Fitting a nanobody to a WYL domain-containing protein

How does a binder grip a surface where charged and nonpolar side chains sit side by side? Covering the nonpolar groups is favorable, but charges stripped of water need new partners. This site on a WYL domain-containing protein from the Bacillus cereus group poses that problem across its strands and loops.

Target sequence: TFNVESIALENKFKHVLPDNASKNISIMERTLSFEVTNHSNFSPFLKEILQGIFAERVYHLTYLKKGEEKALVAQFIRIESKFGQWYAKIFNFETNNVQIIRCDKILSIVETSNINPKNLEELLSYLTTFHRKPDAINFSVIVNQKGKDIFDKENYPSMRMQKENENYIITGYFNKQEFDFISNYFLNFGETIISIQPVMLKELIYNKVLSIKKHLTSLR

Starting nanobody (VHH): QVQLVESGGGSVQAGGSLRLSCAASGQTLEAYTIGWFRQAPGKEREGVAALRWHNGKTYYADSVKGRFTVSLDNAKNTVYLQMNSLKPEDTALYYCAATNYAKVSVGDIEKYKYWGQGTQVTVSA

Backbone model:
């Protein structure tokens, strides 16, 4: 069913893009609106971020991290909508790595010319590159057909899938800095998971379930 | 990573002036606030002044307002502390330091991660 906020979002995106790009974005936005349910948390910076991606702008930005305001210098690469939240993938010039920031945690963005911008093609290549570190942890997760459908919609270069009899095995690796990411990723698979290796990955997911349960129990 | 090197310290008579320099190196200096701190013998290190790199906004301790000025030369990646009307109580080892916390007061010493080695300022009566 078509969402009214999705239509309004499409119109806002049309106003920030060059005319020759607008038709392609409009088609993509109409396709994406069938997958977007509700965007009640519209970020005030989405327009500027989109303009900055195509104009290859570098920003000084401030954001909330664990209740503290911090600053960094970055270029925006991509905006994604997941579970009613907007996420920005940025290239952080301090770390020379991609990181993900929730758009509603961004407090300010101001264009800067103190750092030479990277072109869009190079930035997109950082999204498709996944650097394995020496202490990376290998994993193996078996899922059913519904799990395969989830994997097909969202997977990463560090992961591969193969058919195993009537089920599917997802193999790959994650670095220690990615514990939060990998546990959230597989948490989304829910009951489609048949087995998890190593036990540590199962424990990471289990601890997130416990944390969520504790939080919900504390709500009125 | 940020590296900081102070220079410009020395001896001066009361009422005189000195300019300290904090030469900074790093890729994303404008994400940082540069603070000036000082430590007199036998005393705790205290905040003196600060400058937010990206917008040039400055902050001062009450004891130095009107006498000290902090400024930025972006081309040289250098933050200056101009000290005028110096008093014997300004005698101290002066440090510059850097933090990427966006909200800091002059006295938020615990938020500063990167520190220089210090430069001595001595003010004689």
């Amino acid at each position: 069913t078509f969402n009214v906020e999705s239509i309004a979002l499409e119109n806002k995106f049309k106003h920030v893009l060059p005319d020759n790009a607008s038709k392609n974005i409009s088609i993509m936005e109409r396709t994406l609106s069938f997958e977007v349910t509700n965007h009640s948390n519209f970020s005030p910076f989405l327009k500027e971020i989109l303009q900055g991606i195509f104009a290859e702008r570098v920003y000084h930005l401030t954001y909330l991290k664990k209740g503290e305001e911090k600053a960094l210098v970055a270029q925006f690469i991509r905006i994604e909508s997941k579970f009613g939240q907007w996420y920005a993938k940025i290239f952080n010039f301090e770390t020379n790595n991609v990181q993900i920031i929730r758009c509603d945690k961004i407090l300010s963005i101001v264009e800067t010319s103190n750092i030479n911008p990277k072109n869009l093609e190079e930035l997109l290549s950082y999204l498709t590159t996944f650097h394995r570190k020496p202490d990376a942890i290998n994993f193996s997760v078996i899922v059913n057909q519904k799990g395969k459908d989830i994997f097909d919609k969202e997977n990463y270069p560090s992961m591969r899938m193969q058919k195993e009899n009537e089920n599917y095995i997802i193999t790959g690796y994650f670095n220690k800095q990615e514990f939060d990411f990998i546990s959230n990723y597989f948490l989304n698979f829910g009951e489609t998971i048949i087995s998890i290796q190593p036990v540590m990955l199962k424990e990471l997911i289990y601890n997130k379930v416990l944390s969520i349960k504790k939080h919900l129990t504390s709500l009125r | 990573q940020v590296q900081l090197v102070e220079s410009g310290g020395g001896s001066v008579q009361a009422g005189g002036s000195l300019r300290l320099s904090c030469a900074a190196s790093g890729q994303t200096l404008e994400a940082y606030t540069i603070g000036w701190f000082r430590q007199a013998p036998g005393k705790e290190r205290e905040g003196v002044a600060a400058l937010r790199w990206h917008n040039g906004k400055t902050y001062y301790a009450d004891s130095v307002k009107g006498r000290f000025t902090v400024s930025l030369d972006n081309a040289k990646n250098t933050v200056y502390l101009q000290m005028n009307s110096l008093k014997p109580e300004d005698t101290a080892l002066y440090y510059c330091a850097a933090t990427n916390y966006a909200k800091v007061s002059v006295g938020d010493i615990e938020k500063y991660k990167y520190w220089g080695q210090g430069t001595q300022v001595t003010v004689s009566a």

Numbering runs sequentially along each chain and follows no antibody scheme. All structures and binding outcomes here are computed, and none has been measured.

1. Would Y to G at position 101 leave the nanobody binding any differently from the starting design? Result: Yes, it is predicted to bind far more weakly. In the binder's CDR3 loop, Y101 lies against target E68 and K70. Glycine removes the ring and loosens the backbone, either of which may explain why no reliable bound arrangement emerges. The starting design remains the running best.

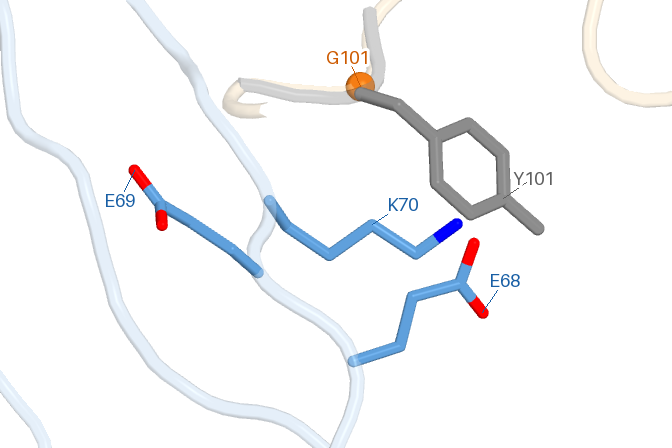
Y to G at position 101, with the old side chain gray, the new residue orange and target E68, E69 and K70 blue. Only one of the repeated predictions is pictured each time, with dashes for its possible hydrogen bonds; the text goes by what most predictions agree on, which may be fewer bonds.

2. Does E to K at position 30 confer improved recognition of the target? Result: No, predicted recognition worsens sharply. E30, in CDR1, hydrogen-bonds to target T112 and N114, and through its backbone to H60. The lysine variant cannot be placed with confidence, plausibly because its side chain cannot accept hydrogen bonds as glutamate does. E30 stays.

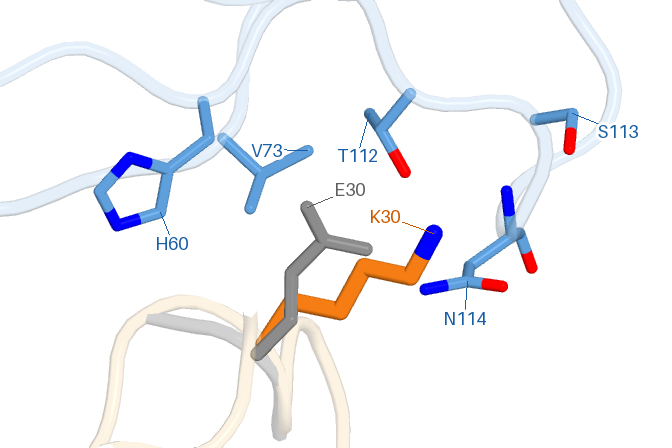
E to K at position 30, with target H60, T112 and N114.

3. In which direction does H to Y at position 54 shift affinity? Result: Downward; computed affinity drops. H54, in CDR2, touches target H60 and hydrogen-bonds to it, whereas tyrosine only touches it. Elsewhere, binder A102 gains contact with target T62, and binder Q1 loses its backbone bond to target E94. The larger ring may fit less well, and histidine stays.

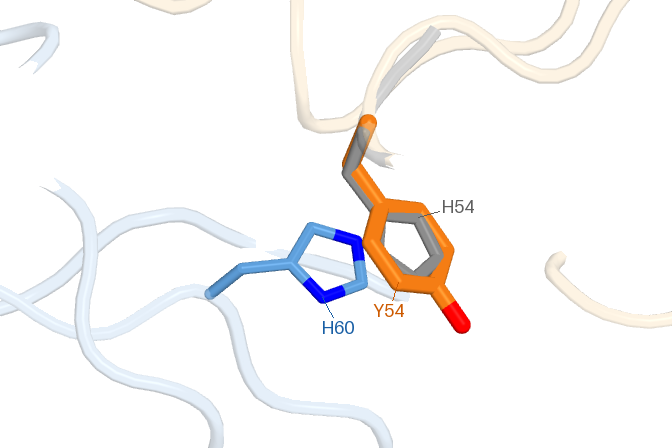
H to Y at position 54, with target H60.

4. Does T to A at position 28 leave the target bound more firmly than the running best does? Result: Yes, more firmly, by prediction. T28, in CDR1, rests on target V73, F93 and E94 and hydrogen-bonds to E94. Alanine keeps those neighbors without the bond, and binder Q1 also loses its bond to E94. A small nonpolar group probably suits this partly hydrophobic patch. The variant becomes the running best.

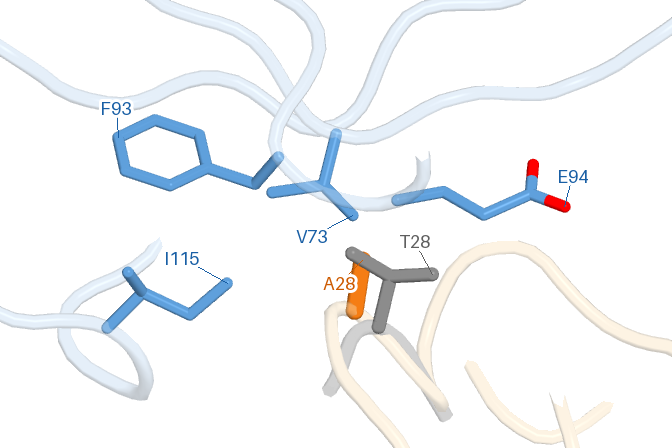
T to A at position 28, with target V73, F93 and E94.

5. With A28 in place, is the variant with H to Y at position 54 a stronger binder? Result: No, it is modelled as a weaker one. Here histidine contacts target H60 and V110 without a hydrogen bond, and tyrosine keeps only H60. A poorer fit would therefore explain both tyrosine results better than a lost bond would. H54 stays.

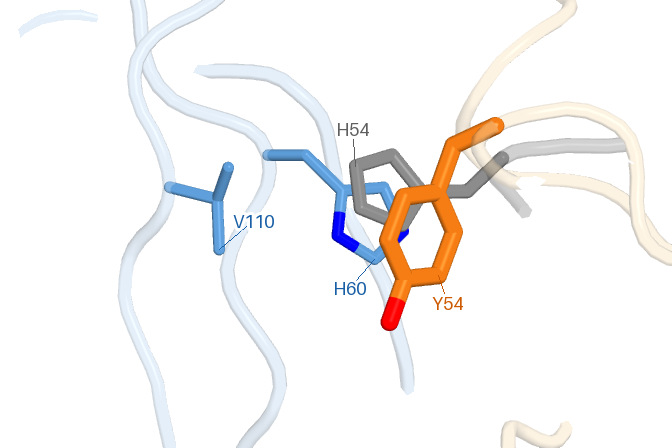
H to Y at position 54, with target H60 and V110.

6. Would E to G at position 110 compromise the binder's hold? Result: Unlikely; the hold is expected to stay about the same. Neither residue makes lasting contact with the target from this CDR3 position, so there is probably little to gain or lose. The replacement is not kept.

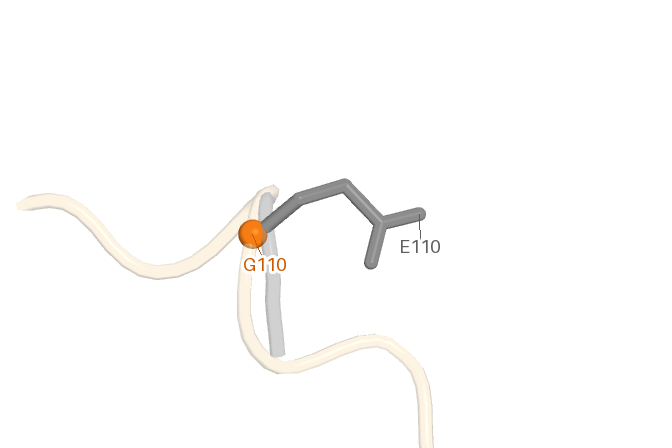
E to G at binder position 110, with no target residue near enough to draw.

7. Would Y to H at position 32 leave the nanobody binding any differently from the running best? Result: No, predicted binding is essentially unchanged. At this CDR1 position, both rings lean on target E94 and hydrogen-bond to it. New contacts elsewhere, including a salt bridge from binder K103 to target E69, bring no clear benefit. The running best is unchanged.

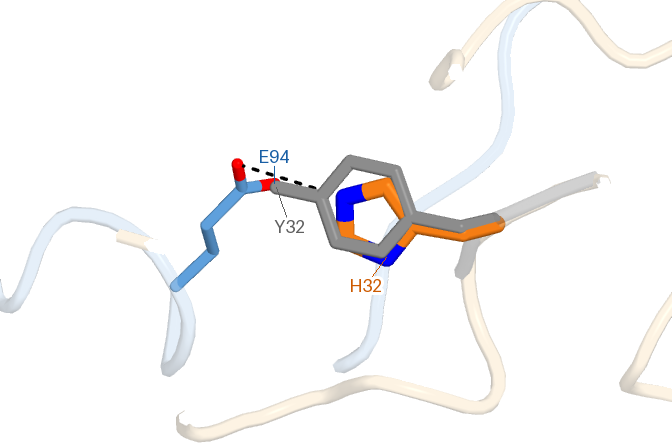
Y to H at position 32, with target E94.

8. Does Y to P at position 32 improve recognition of the target? Result: No, modelled recognition is much worse. Where tyrosine bonds to and covers target E94, the proline variant has no dependable placement. Proline lacks both an aromatic ring and a backbone NH, and its rigidity may distort CDR1. It is set aside.

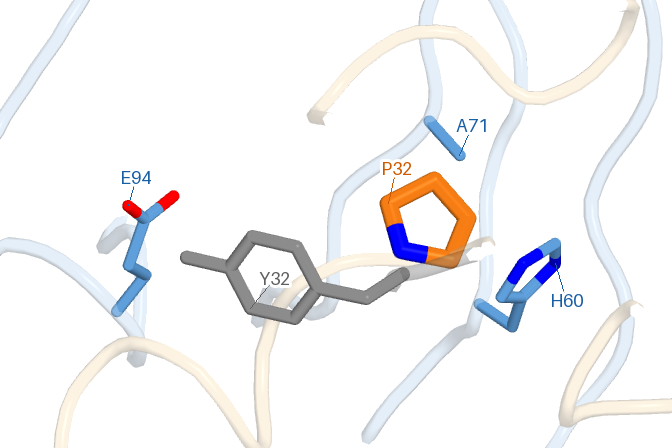
Y to P at position 32, with target H60, A71 and E94.

9. Which way does A to V at position 102 shift affinity? Result: Upward; predicted affinity rises. A102, in CDR3, touches target E69 and K70 and forms a backbone-to-backbone hydrogen bond with E69. Valine preserves all this and also reaches target T62 and A71, probably filling spare room along the strands. Binder Q1 gains a backbone bond to target E94, while binder K103 leaves target E69. V102 joins A28 in the running best.

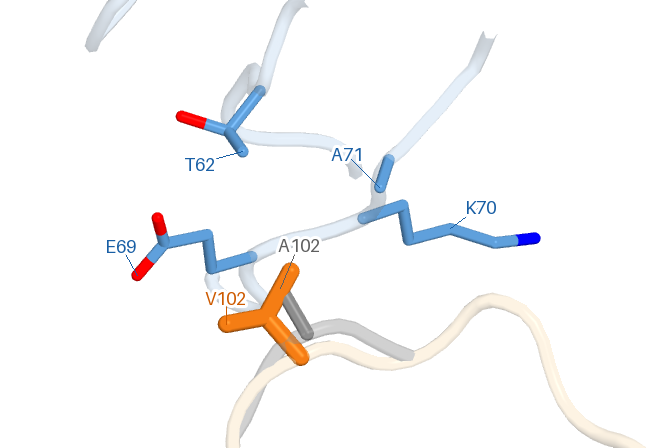
A to V at position 102, with target T62, E69, K70 and A71.

10. Does A to R at position 31 leave the target bound more firmly? Result: No, far less firmly, according to the prediction. A31, in CDR1, nestles against target A71 and L72. Arginine is probably too long and polar for that space, and no trustworthy complex is obtained. Alanine stays.

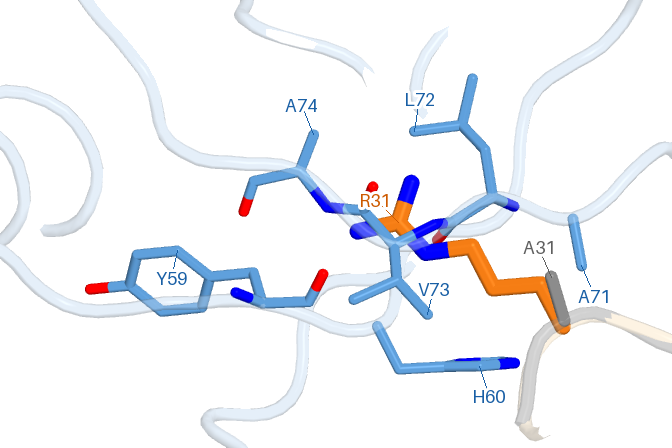
A to R at position 31, with target H60, A71, L72 and V73.

11. Is the variant with Y to Q at position 101 a stronger binder? Result: No, it is predicted to be weaker. Glutamine still touches target K70 but trades the ring's packing against E68 for a hydrogen bond, and binder K111 loses its salt bridge to E68. Together with the glycine result, this suggests that the broad ring matters. Y101 stays.

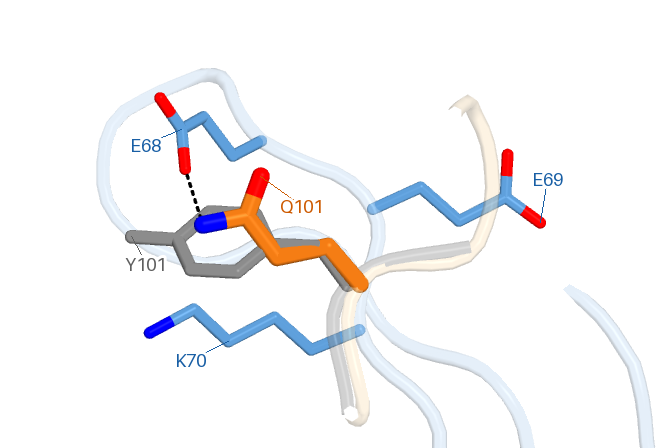
Y to Q at position 101, with target E68, E69 and K70.

12. Would Y to W at position 32 compromise the binder's hold? Result: Unlikely; the computed hold is about the same. Tryptophan still lies against target E94 but loses the hydrogen bond, while binder K113 gains a salt bridge to that glutamate. The changes may offset each other, and the replacement is not carried forward.

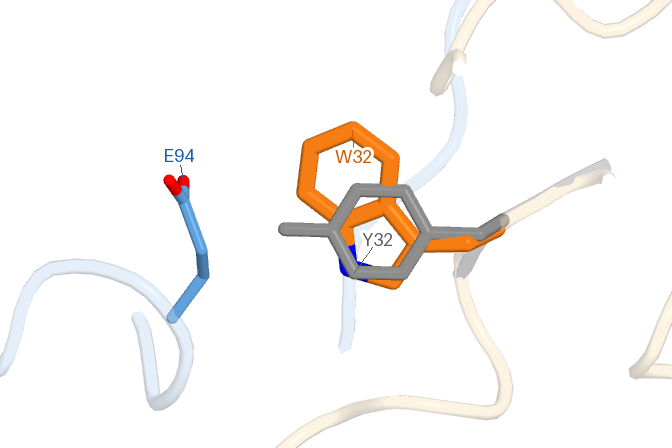
Y to W at position 32, with target E94.

13. Would K to R at position 111 make the nanobody bind any differently? Result: No, modelled binding is essentially the same. Either side chain forms a salt bridge from CDR3 to target E68, suggesting that the positive charge counts more than its shape. Lysine stays.

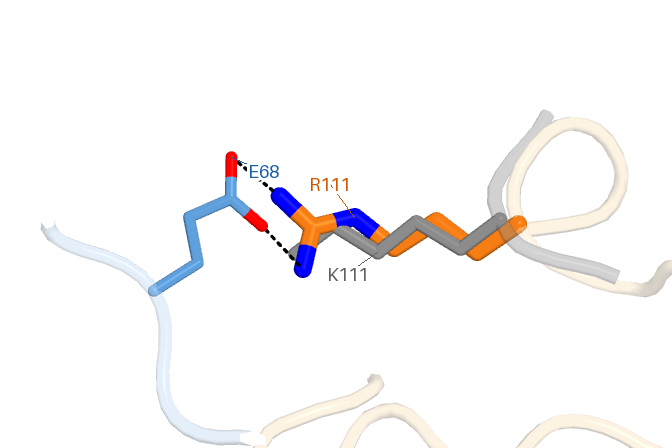
K to R at position 111, with target E68.

14. Does Y to F at position 32 confer improved recognition? Result: Yes, predicted recognition improves. Phenylalanine keeps the ring against target E94 and gives up the hydrogen bond. E94 instead takes a hydrogen bond from binder N100 and a salt bridge from binder K113. Tryptophan gains that bridge without benefit, so the N100 bond or the smaller ring may make the difference. F32 enters the running best.

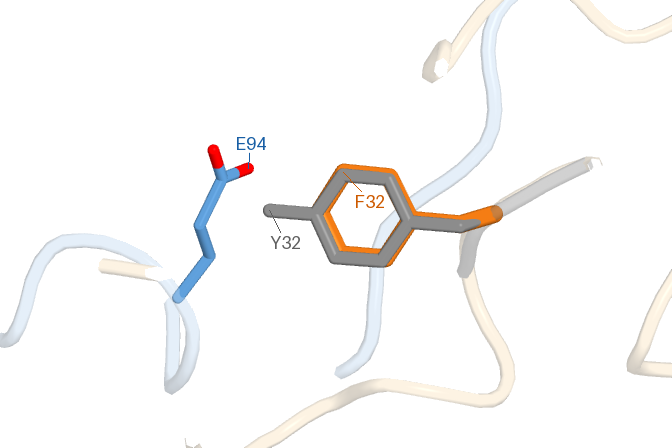
Y to F at position 32, with target E94.

15. In which direction does A to F at position 31 move affinity? Result: Downward; predicted affinity falls steeply. Alanine's contact with target A71 and L72 gives way to a complex too uncertain to interpret. Since a nonpolar ring and a charged arginine both fare so poorly, size is the likely obstacle. A31 stays.

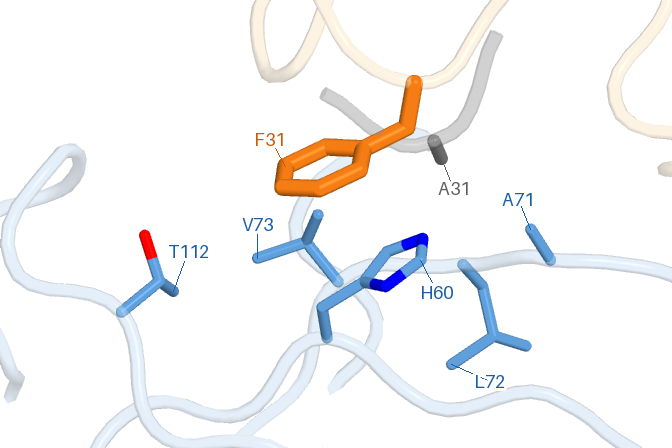
A to F at position 31, with target H60, A71, L72 and V73.

The best design overall carries T to A at position 28, Y to F at position 32 and A to V at position 102. Its interface is confidently modelled, and it is predicted to bind far better than the starting nanobody.

Final sequence: QVQLVESGGGSVQAGGSLRLSCAASGQALEAFTIGWFRQAPGKEREGVAALRWHNGKTYYADSVKGRFTVSLDNAKNTVYLQMNSLKPEDTALYYCAATNYVKVSVGDIEKYKYWGQGTQVTVSA

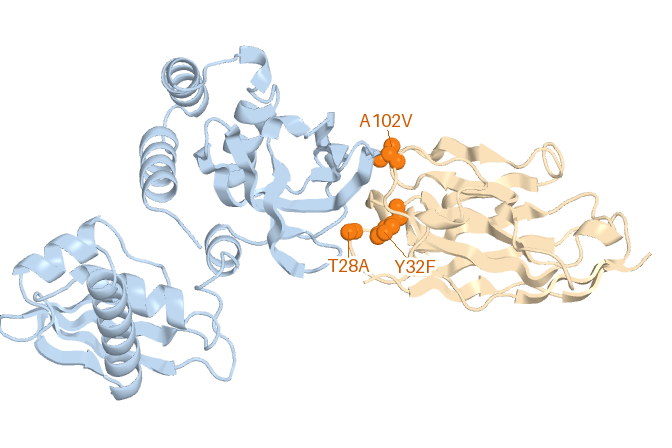
The whole final complex, with the target pale blue, the binder pale orange and the side chains that differ from the start as orange spheres.

What does this target want from a binder? In CDR1, the predictions favor alanine at 28 against target V73 and F93, alanine at 31 against target A71 and L72, and glutamate at 30 bonding to target T112 and N114. Position 32 suits an aromatic ring, with phenylalanine the best of those tried, while binder N100, K113 and Y114 supply polar partners for target E94. In CDR2, histidine at 54 is favored beside target H60.

In CDR3, the favored design pairs the backbones of positions 100 and 102 with target A71 and E69. It places tyrosine at 101 over target E68 and K70, valine at 102, and a positive charge at 111 facing E68. The predictions argue against bulk at 31, lysine at 30, proline at 32, tyrosine at 54 and losing the ring at 101.